# Mutating an antibody Fv against a Bacillales cytoplasmic protein

The target, a cytoplasmic protein from Bacillales: MHIKFSCTGGLANLHLTFQTDTTDLPEEQAKELINLIQQSNLFHLKPSEVKGAAIQGADAFSYELGITDDEKNVSFSVNDLTAPKDMLPVLDYLRNLAIKEKMEK

The starting Fv, with its heavy chain (HC) and light chain (LC) each numbered sequentially: VH: EVQLVESGGGLVQPGRSLRLSCTASGFTFSKYIMSWVRQAPGKGLEWVAEIFTIDDIAHTEYAESVKGRFTISRDDSKSIVYLQMNSLRTEDTALYYCTRTDYGGKGDKGPVGFGMDVWGKGTTVTVSS VL: DIQMTQSPSSVSASVGDRVTITCRASQSIYYSVNWYQQKPGKAPKLLIYARSYLQSGVPSRFSGSGSGTDFTLTISSLQPEDFASYFCQQYFGLRWTFGGGTKVEME

Nothing was measured; all structures and effects on binding were predicted by a model.

## Step 1: HC K31V/F114M

HC K31V/F114M was best thought of as neutral for predicted binding. HC Val31 packed against target Met103 and Glu104, which the lysine had only grazed. HC Met114 kept the phenylalanine's contact with target Asn96 but lost Ile99. The gain and loss may have offset each other, and the starting Fv remained the working design.

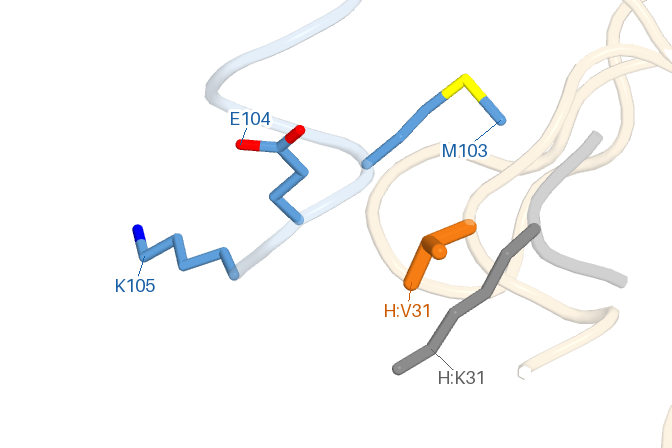
HC K31V beside target Met103, Glu104 and Lys105, with the old side chain gray, the new one orange and target residues blue. These views use one predicted model apiece and draw its polar contacts as dashes; some don't hold up in repeat predictions, and the text doesn't count them.

## Step 2: HC Y103R and LC F92E

Under HC Y103R and LC F92E, predicted binding was essentially unaffected, and neither was kept. HC Arg103 traded packing on target Lys100 for a backbone hydrogen bond and added a salt bridge to Glu104. LC Glu92 paired with target Arg95, but surrendered packing on Leu88, Pro89 and Asp92 and sat near the last one's negative charge. The new salt bridges apparently just covered their costs.

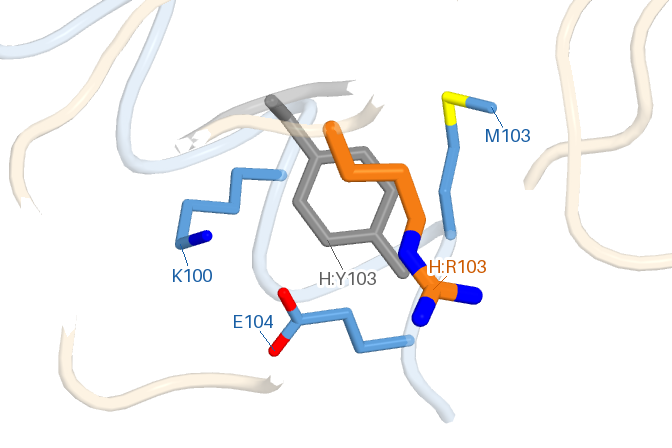
HC Y103R with target Lys100, Met103 and Glu104.

## Step 3: HC I33Y/Y103E

In the HC I33Y/Y103E variant, predicted binding was weaker than in the working design. HC Tyr33 reached target Ile99 as well as Met103. HC Glu103, however, held only target Lys100, losing the ring's packing on Met103 and Glu104. An acid probably suited this partly hydrophobic, partly acidic patch poorly. The pair was dropped.

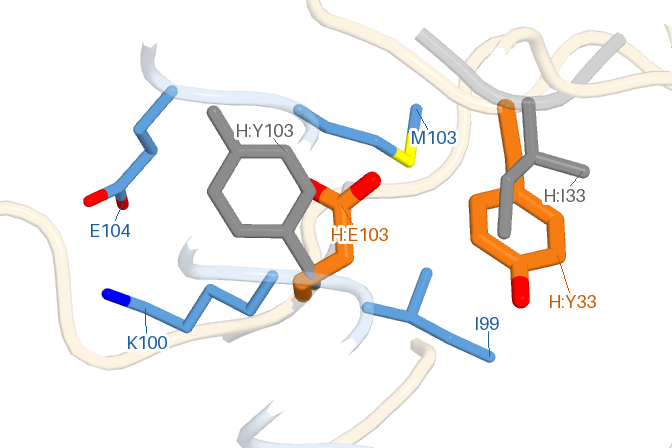
HC I33Y/Y103E with target Ile99, Lys100, Met103 and Glu104.

## Step 4: HC I33F/G110D

The modeled complex suggested that HC I33F/G110D tightened binding, and this became the working design. HC Phe33 covered target Ile99 and Met103, a hydrophobic pair suited to an aromatic ring, where isoleucine had reached only Met103.

HC Asp110, like the glycine, hardly met the target, but its CDR-H3 neighbors gained contacts. HC Asp108 made a backbone hydrogen bond with target Glu28, HC Pro111 packed on that residue, and HC Lys109 paired with target Glu27. Either mutation could have driven the gain.

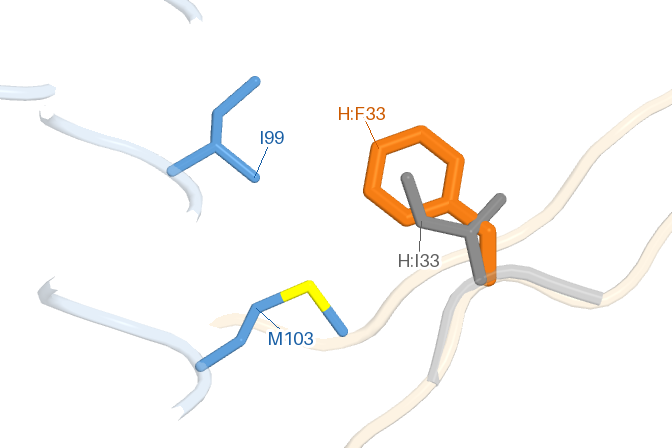
HC I33F beside target Ile99 and Met103.

## Step 5: HC D55F/G107P

HC D55F/G107P amounted to a large predicted downgrade and was discarded. HC Asp55 had formed a salt bridge with target Lys102, while HC Gly107 had skimmed target Pro26. The variant could not be placed reliably, so its contacts were unknown. Removing the charge pair or stiffening CDR-H3 with proline were both plausible causes.

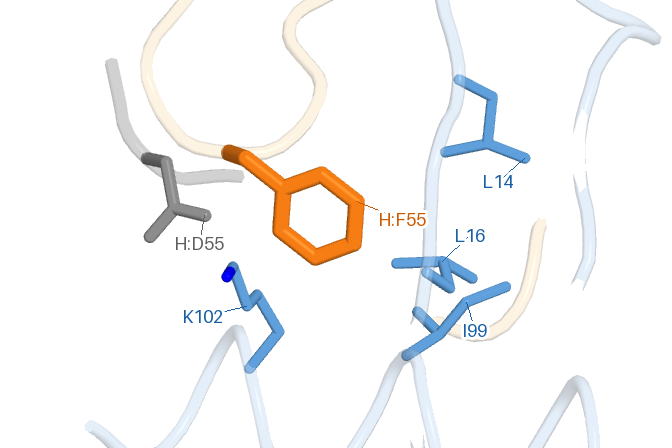
HC D55F with target Leu14, Leu16, Ile99 and Lys102.

## Step 6: HC Y103F/P111V

Under HC Y103F/P111V, predicted binding was better, and both mutations were carried forward. HC Phe103 preserved packing on target Lys100, Met103 and Glu104, and HC Val111 preserved it on target Glu28. Each added a backbone hydrogen bond to target Lys100.

LC Arg51 also gained a salt bridge to target Glu32, although the recently formed bonds from HC Asp108 and Lys109 disappeared. Replacing proline may have let the loop settle differently, but neither mutation was tested alone.

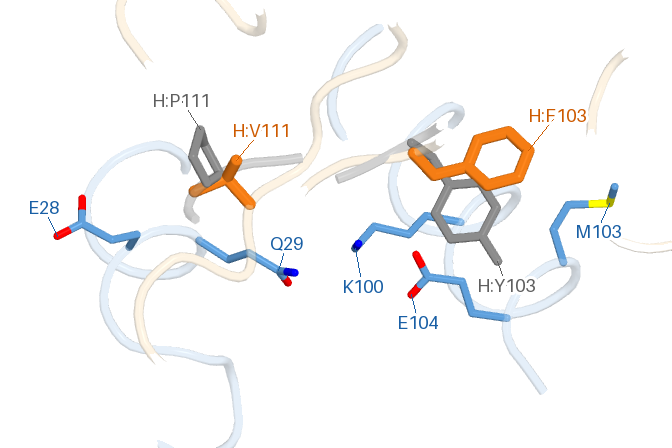
HC Y103F/P111V with target Glu28, Gln29, Lys100, Met103 and Glu104.

## Step 7: LC Y31P/F92L

In the LC Y31P/F92L variant, the modeled hold on the target was weaker, so the working design stood. LC Tyr31 had packed on target Tyr93 and hydrogen-bonded to Asn96; proline met only Leu36. LC Leu92 retained target Pro89 and Asp92 but lost Leu88. Both backbone bonds just gained to target Lys100 also vanished, suggesting that the cost spread to the heavy chain.

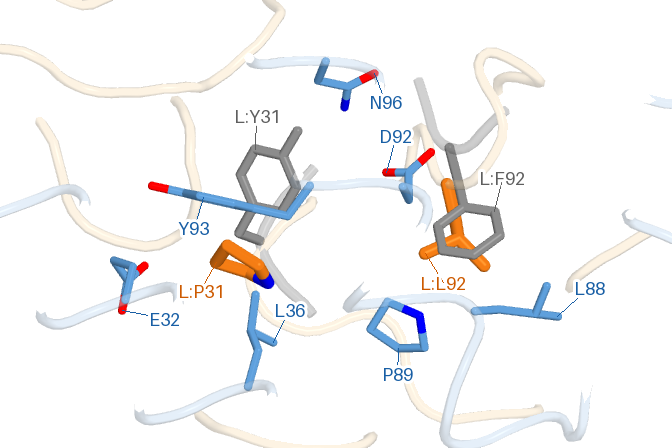
LC Y31P/F92L with target Leu36, Leu88, Pro89, Asp92, Tyr93 and Asn96.

## Step 8: LC S32N/Y53G

Modeling suggested that LC S32N/Y53G loosened binding greatly, and the pair was rejected. LC Asn32 hydrogen-bonded to target Asp92, which serine had scarcely reached. LC Gly53, lacking a side chain, lost the tyrosine's hydrogen bonds to target Glu28 and Glu32, and HC Val111 also left Glu28. Either the missing tyrosine or the extra bulk at LC position 32 could have been responsible.

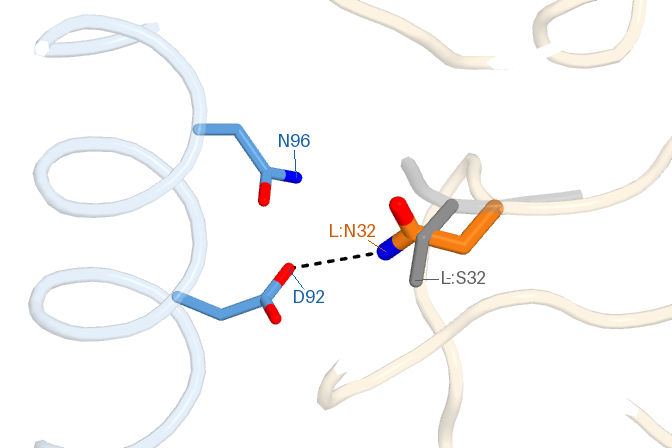
LC S32N beside target Asp92 and Asn96.

## Step 9: HC F52V and LC Y30R

HC F52V with LC Y30R counted as a severe downgrade to predicted binding and was set aside. HC Phe52 had only brushed target Leu14 and Met103. LC Tyr30 had packed on target Glu32 and Leu36 and hydrogen-bonded to Glu32 and Asn35. No dependable complex emerged for the variant, so contacts could not explain the drop.

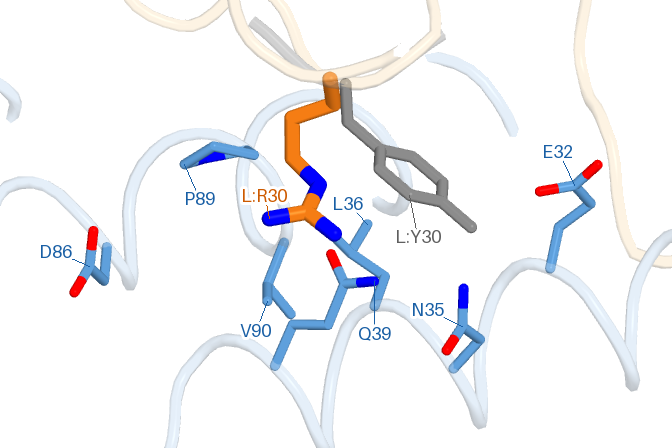
LC Y30R, with the variant overlaid on the earlier design's pose, near target Glu32, Asn35, Leu36 and Gln39.

## Step 10: HC D110N and LC Y53R

Under HC D110N and LC Y53R, computed binding was worse, and neither was retained. In the working design, HC Asp110 by now packed on target Pro26, hydrogen-bonded to Gln29 and formed a salt bridge with Lys100, despite lying near acidic Glu104. Neutral asparagine kept only glancing contacts. LC Arg53 replaced hydrogen bonds to target Glu28 and Glu32 with a salt bridge to Glu28, which apparently did not compensate.

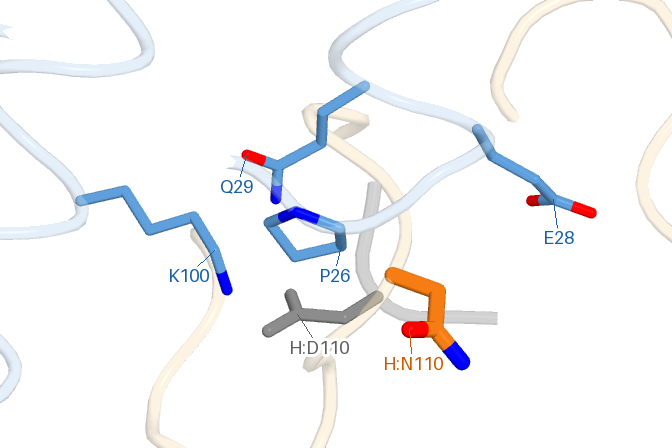
HC D110N with target Pro26, Glu28, Gln29 and Lys100.

## Step 11: LC Y30G/Y31P

In the LC Y30G/Y31P variant, predicted binding was stronger, making it the new working design. LC Gly30 gave up the tyrosine's hydrogen bonds and packing. LC Pro31 lost the bond to target Asn96 but nestled against Glu32, Leu36 and Tyr93, while LC Leu94 regained a contact with target Phe61.

The same proline had reached only target Leu36 in step 7. A flexible glycine next door may have let it fit better, although this variant also retained LC Phe92. A mutation's contacts evidently depended on its surroundings.

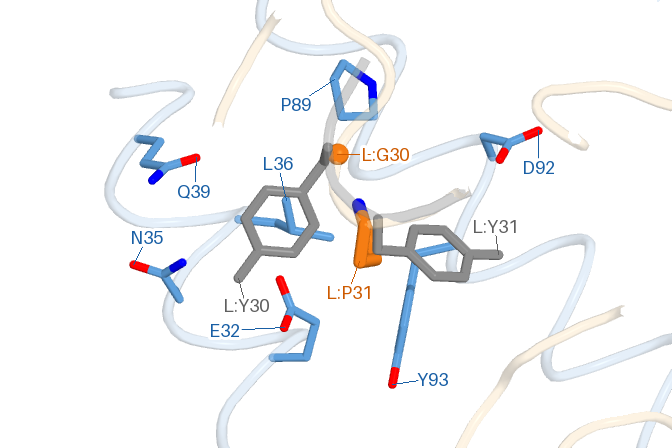
LC Y30G/Y31P with target Glu32, Asn35, Leu36, Pro89 and Tyr93.

## Step 12: HC F33I/V111P

The modeled complex suggested that HC F33I/V111P left binding about the same, and these reversions were not adopted. HC Ile33 lost packing on target Ile99 and Met103, though HC Phe52 and Ile54 picked up Met103. HC Pro111 lost packing on target Glu28 and the bond to Lys100, while HC Asp108 regained its backbone bond with target Glu28. Neighbors seemed to compensate, hinting that HC G110D and Y103F had mattered in the earlier gains.

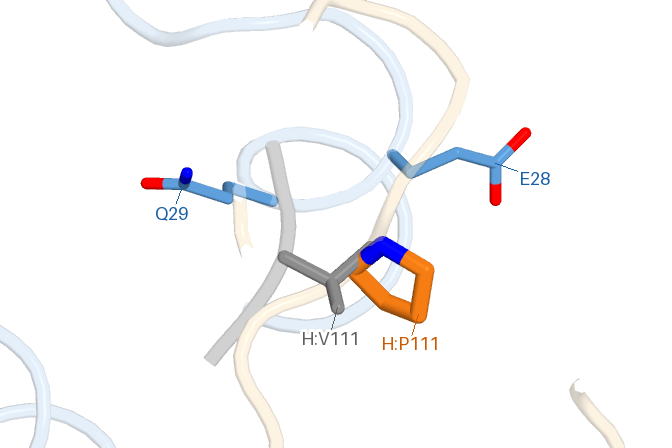
HC V111P beside target Glu28 and Gln29.

## Step 13: HC D110F and LC F92Y

HC D110F with LC F92Y represented a predicted downgrade and was dropped. HC Phe110 found a broad patch including target Thr20, Leu25 and Leu33, but forfeited the aspartate's salt bridge to Lys100 and hydrogen bonds to Gln29. LC Tyr92 kept target Asp92 while losing Leu88 and Pro89, perhaps because its hydroxyl fitted poorly. The new hydrophobic packing apparently could not repay these losses.

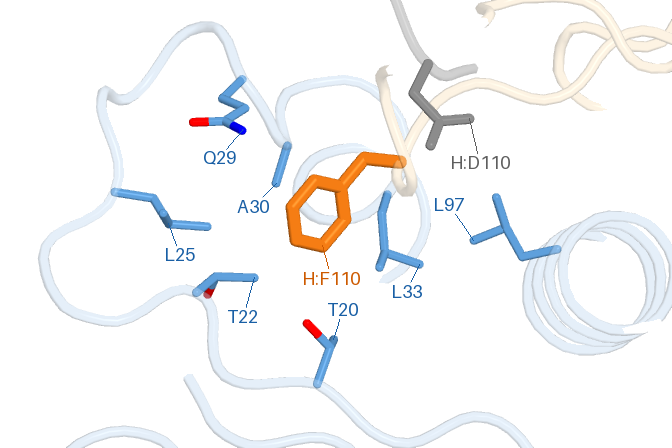
HC D110F, with the old binder overlaid on the new pose, near target Thr20, Leu25, Gln29 and Leu33.

## Step 14: LC S28T/S32R

Under LC S28T/S32R, predicted binding was far worse, leaving the working design unchanged. Both serines had made only marginal contact. LC Thr28 now packed on target Pro89, and LC Arg32 lay against target Asp92 and Tyr93, forming a salt bridge with the former. HC Val111 lost its backbone bond to target Lys100, but the contacts did not explain so large a fall. Together with step 8, this suggested limited room at LC position 32.

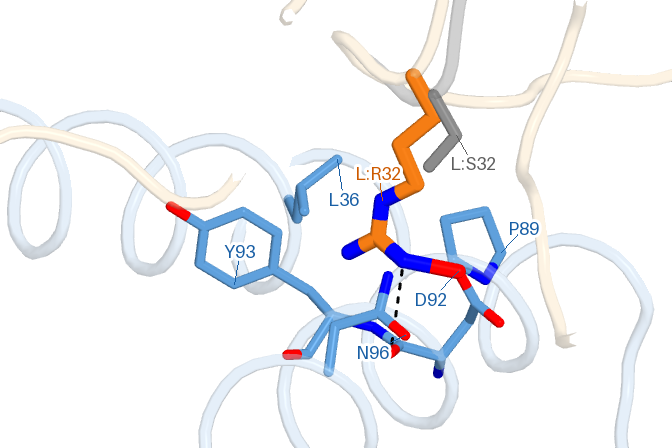
LC S32R with target Leu36, Pro89, Asp92, Tyr93 and Asn96.

## The design with HC I33F/Y103F/G110D/P111V and LC Y30G/Y31P

The best design combined steps 4, 6 and 11. It had a confidently modeled interface and was predicted to bind far better than the starting Fv.

Its sequence: VH: EVQLVESGGGLVQPGRSLRLSCTASGFTFSKYFMSWVRQAPGKGLEWVAEIFTIDDIAHTEYAESVKGRFTISRDDSKSIVYLQMNSLRTEDTALYYCTRTDFGGKGDKDVVGFGMDVWGKGTTVTVSS VL: DIQMTQSPSSVSASVGDRVTITCRASQSIGPSVNWYQQKPGKAPKLLIYARSYLQSGVPSRFSGSGSGTDFTLTISSLQPEDFASYFCQQYFGLRWTFGGGTKVEME

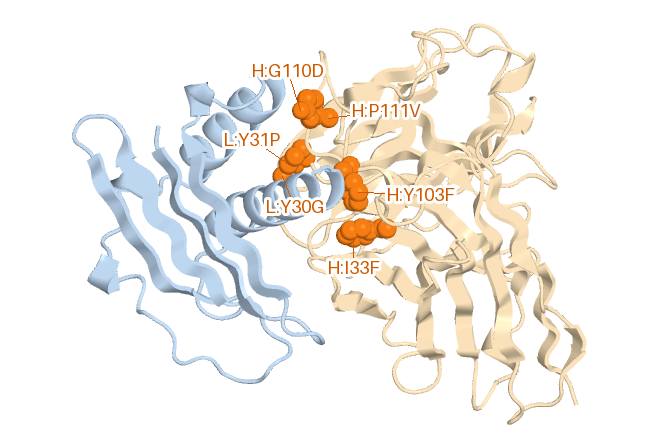
The whole final complex, with the target pale blue, the binder pale orange and side chains differing from the start as orange spheres.

## What this target wanted from a binder

The predictions favored hydrophobic side chains along the target helix from Tyr93 to Met103, supplied by HC Phe33, Ile54, Phe103, Val112 and Phe114. Isoleucine at HC position 33 and proline at 111 were tolerated together. On the light chain, they favored compact Gly30 and Pro31 near target Leu36, and Phe92 against target Leu88 and Pro89.

Matched polar contacts surrounded this packing: HC Asp110 with target Lys100 and Gln29, HC Asp55 with target Lys102, LC Arg51 with target Glu32, and LC Tyr53 with target Glu28.

The predictions argued against an acid at HC position 103, enlarging LC Ser32, and replacing HC Asp55, HC Asp110 or LC Tyr53. HC G107P, HC F52V and LC Y30R also belonged to sharply poorer variants. Because mutations came in pairs, each warning remained an inference, but a new salt bridge was no assurance of better predicted binding.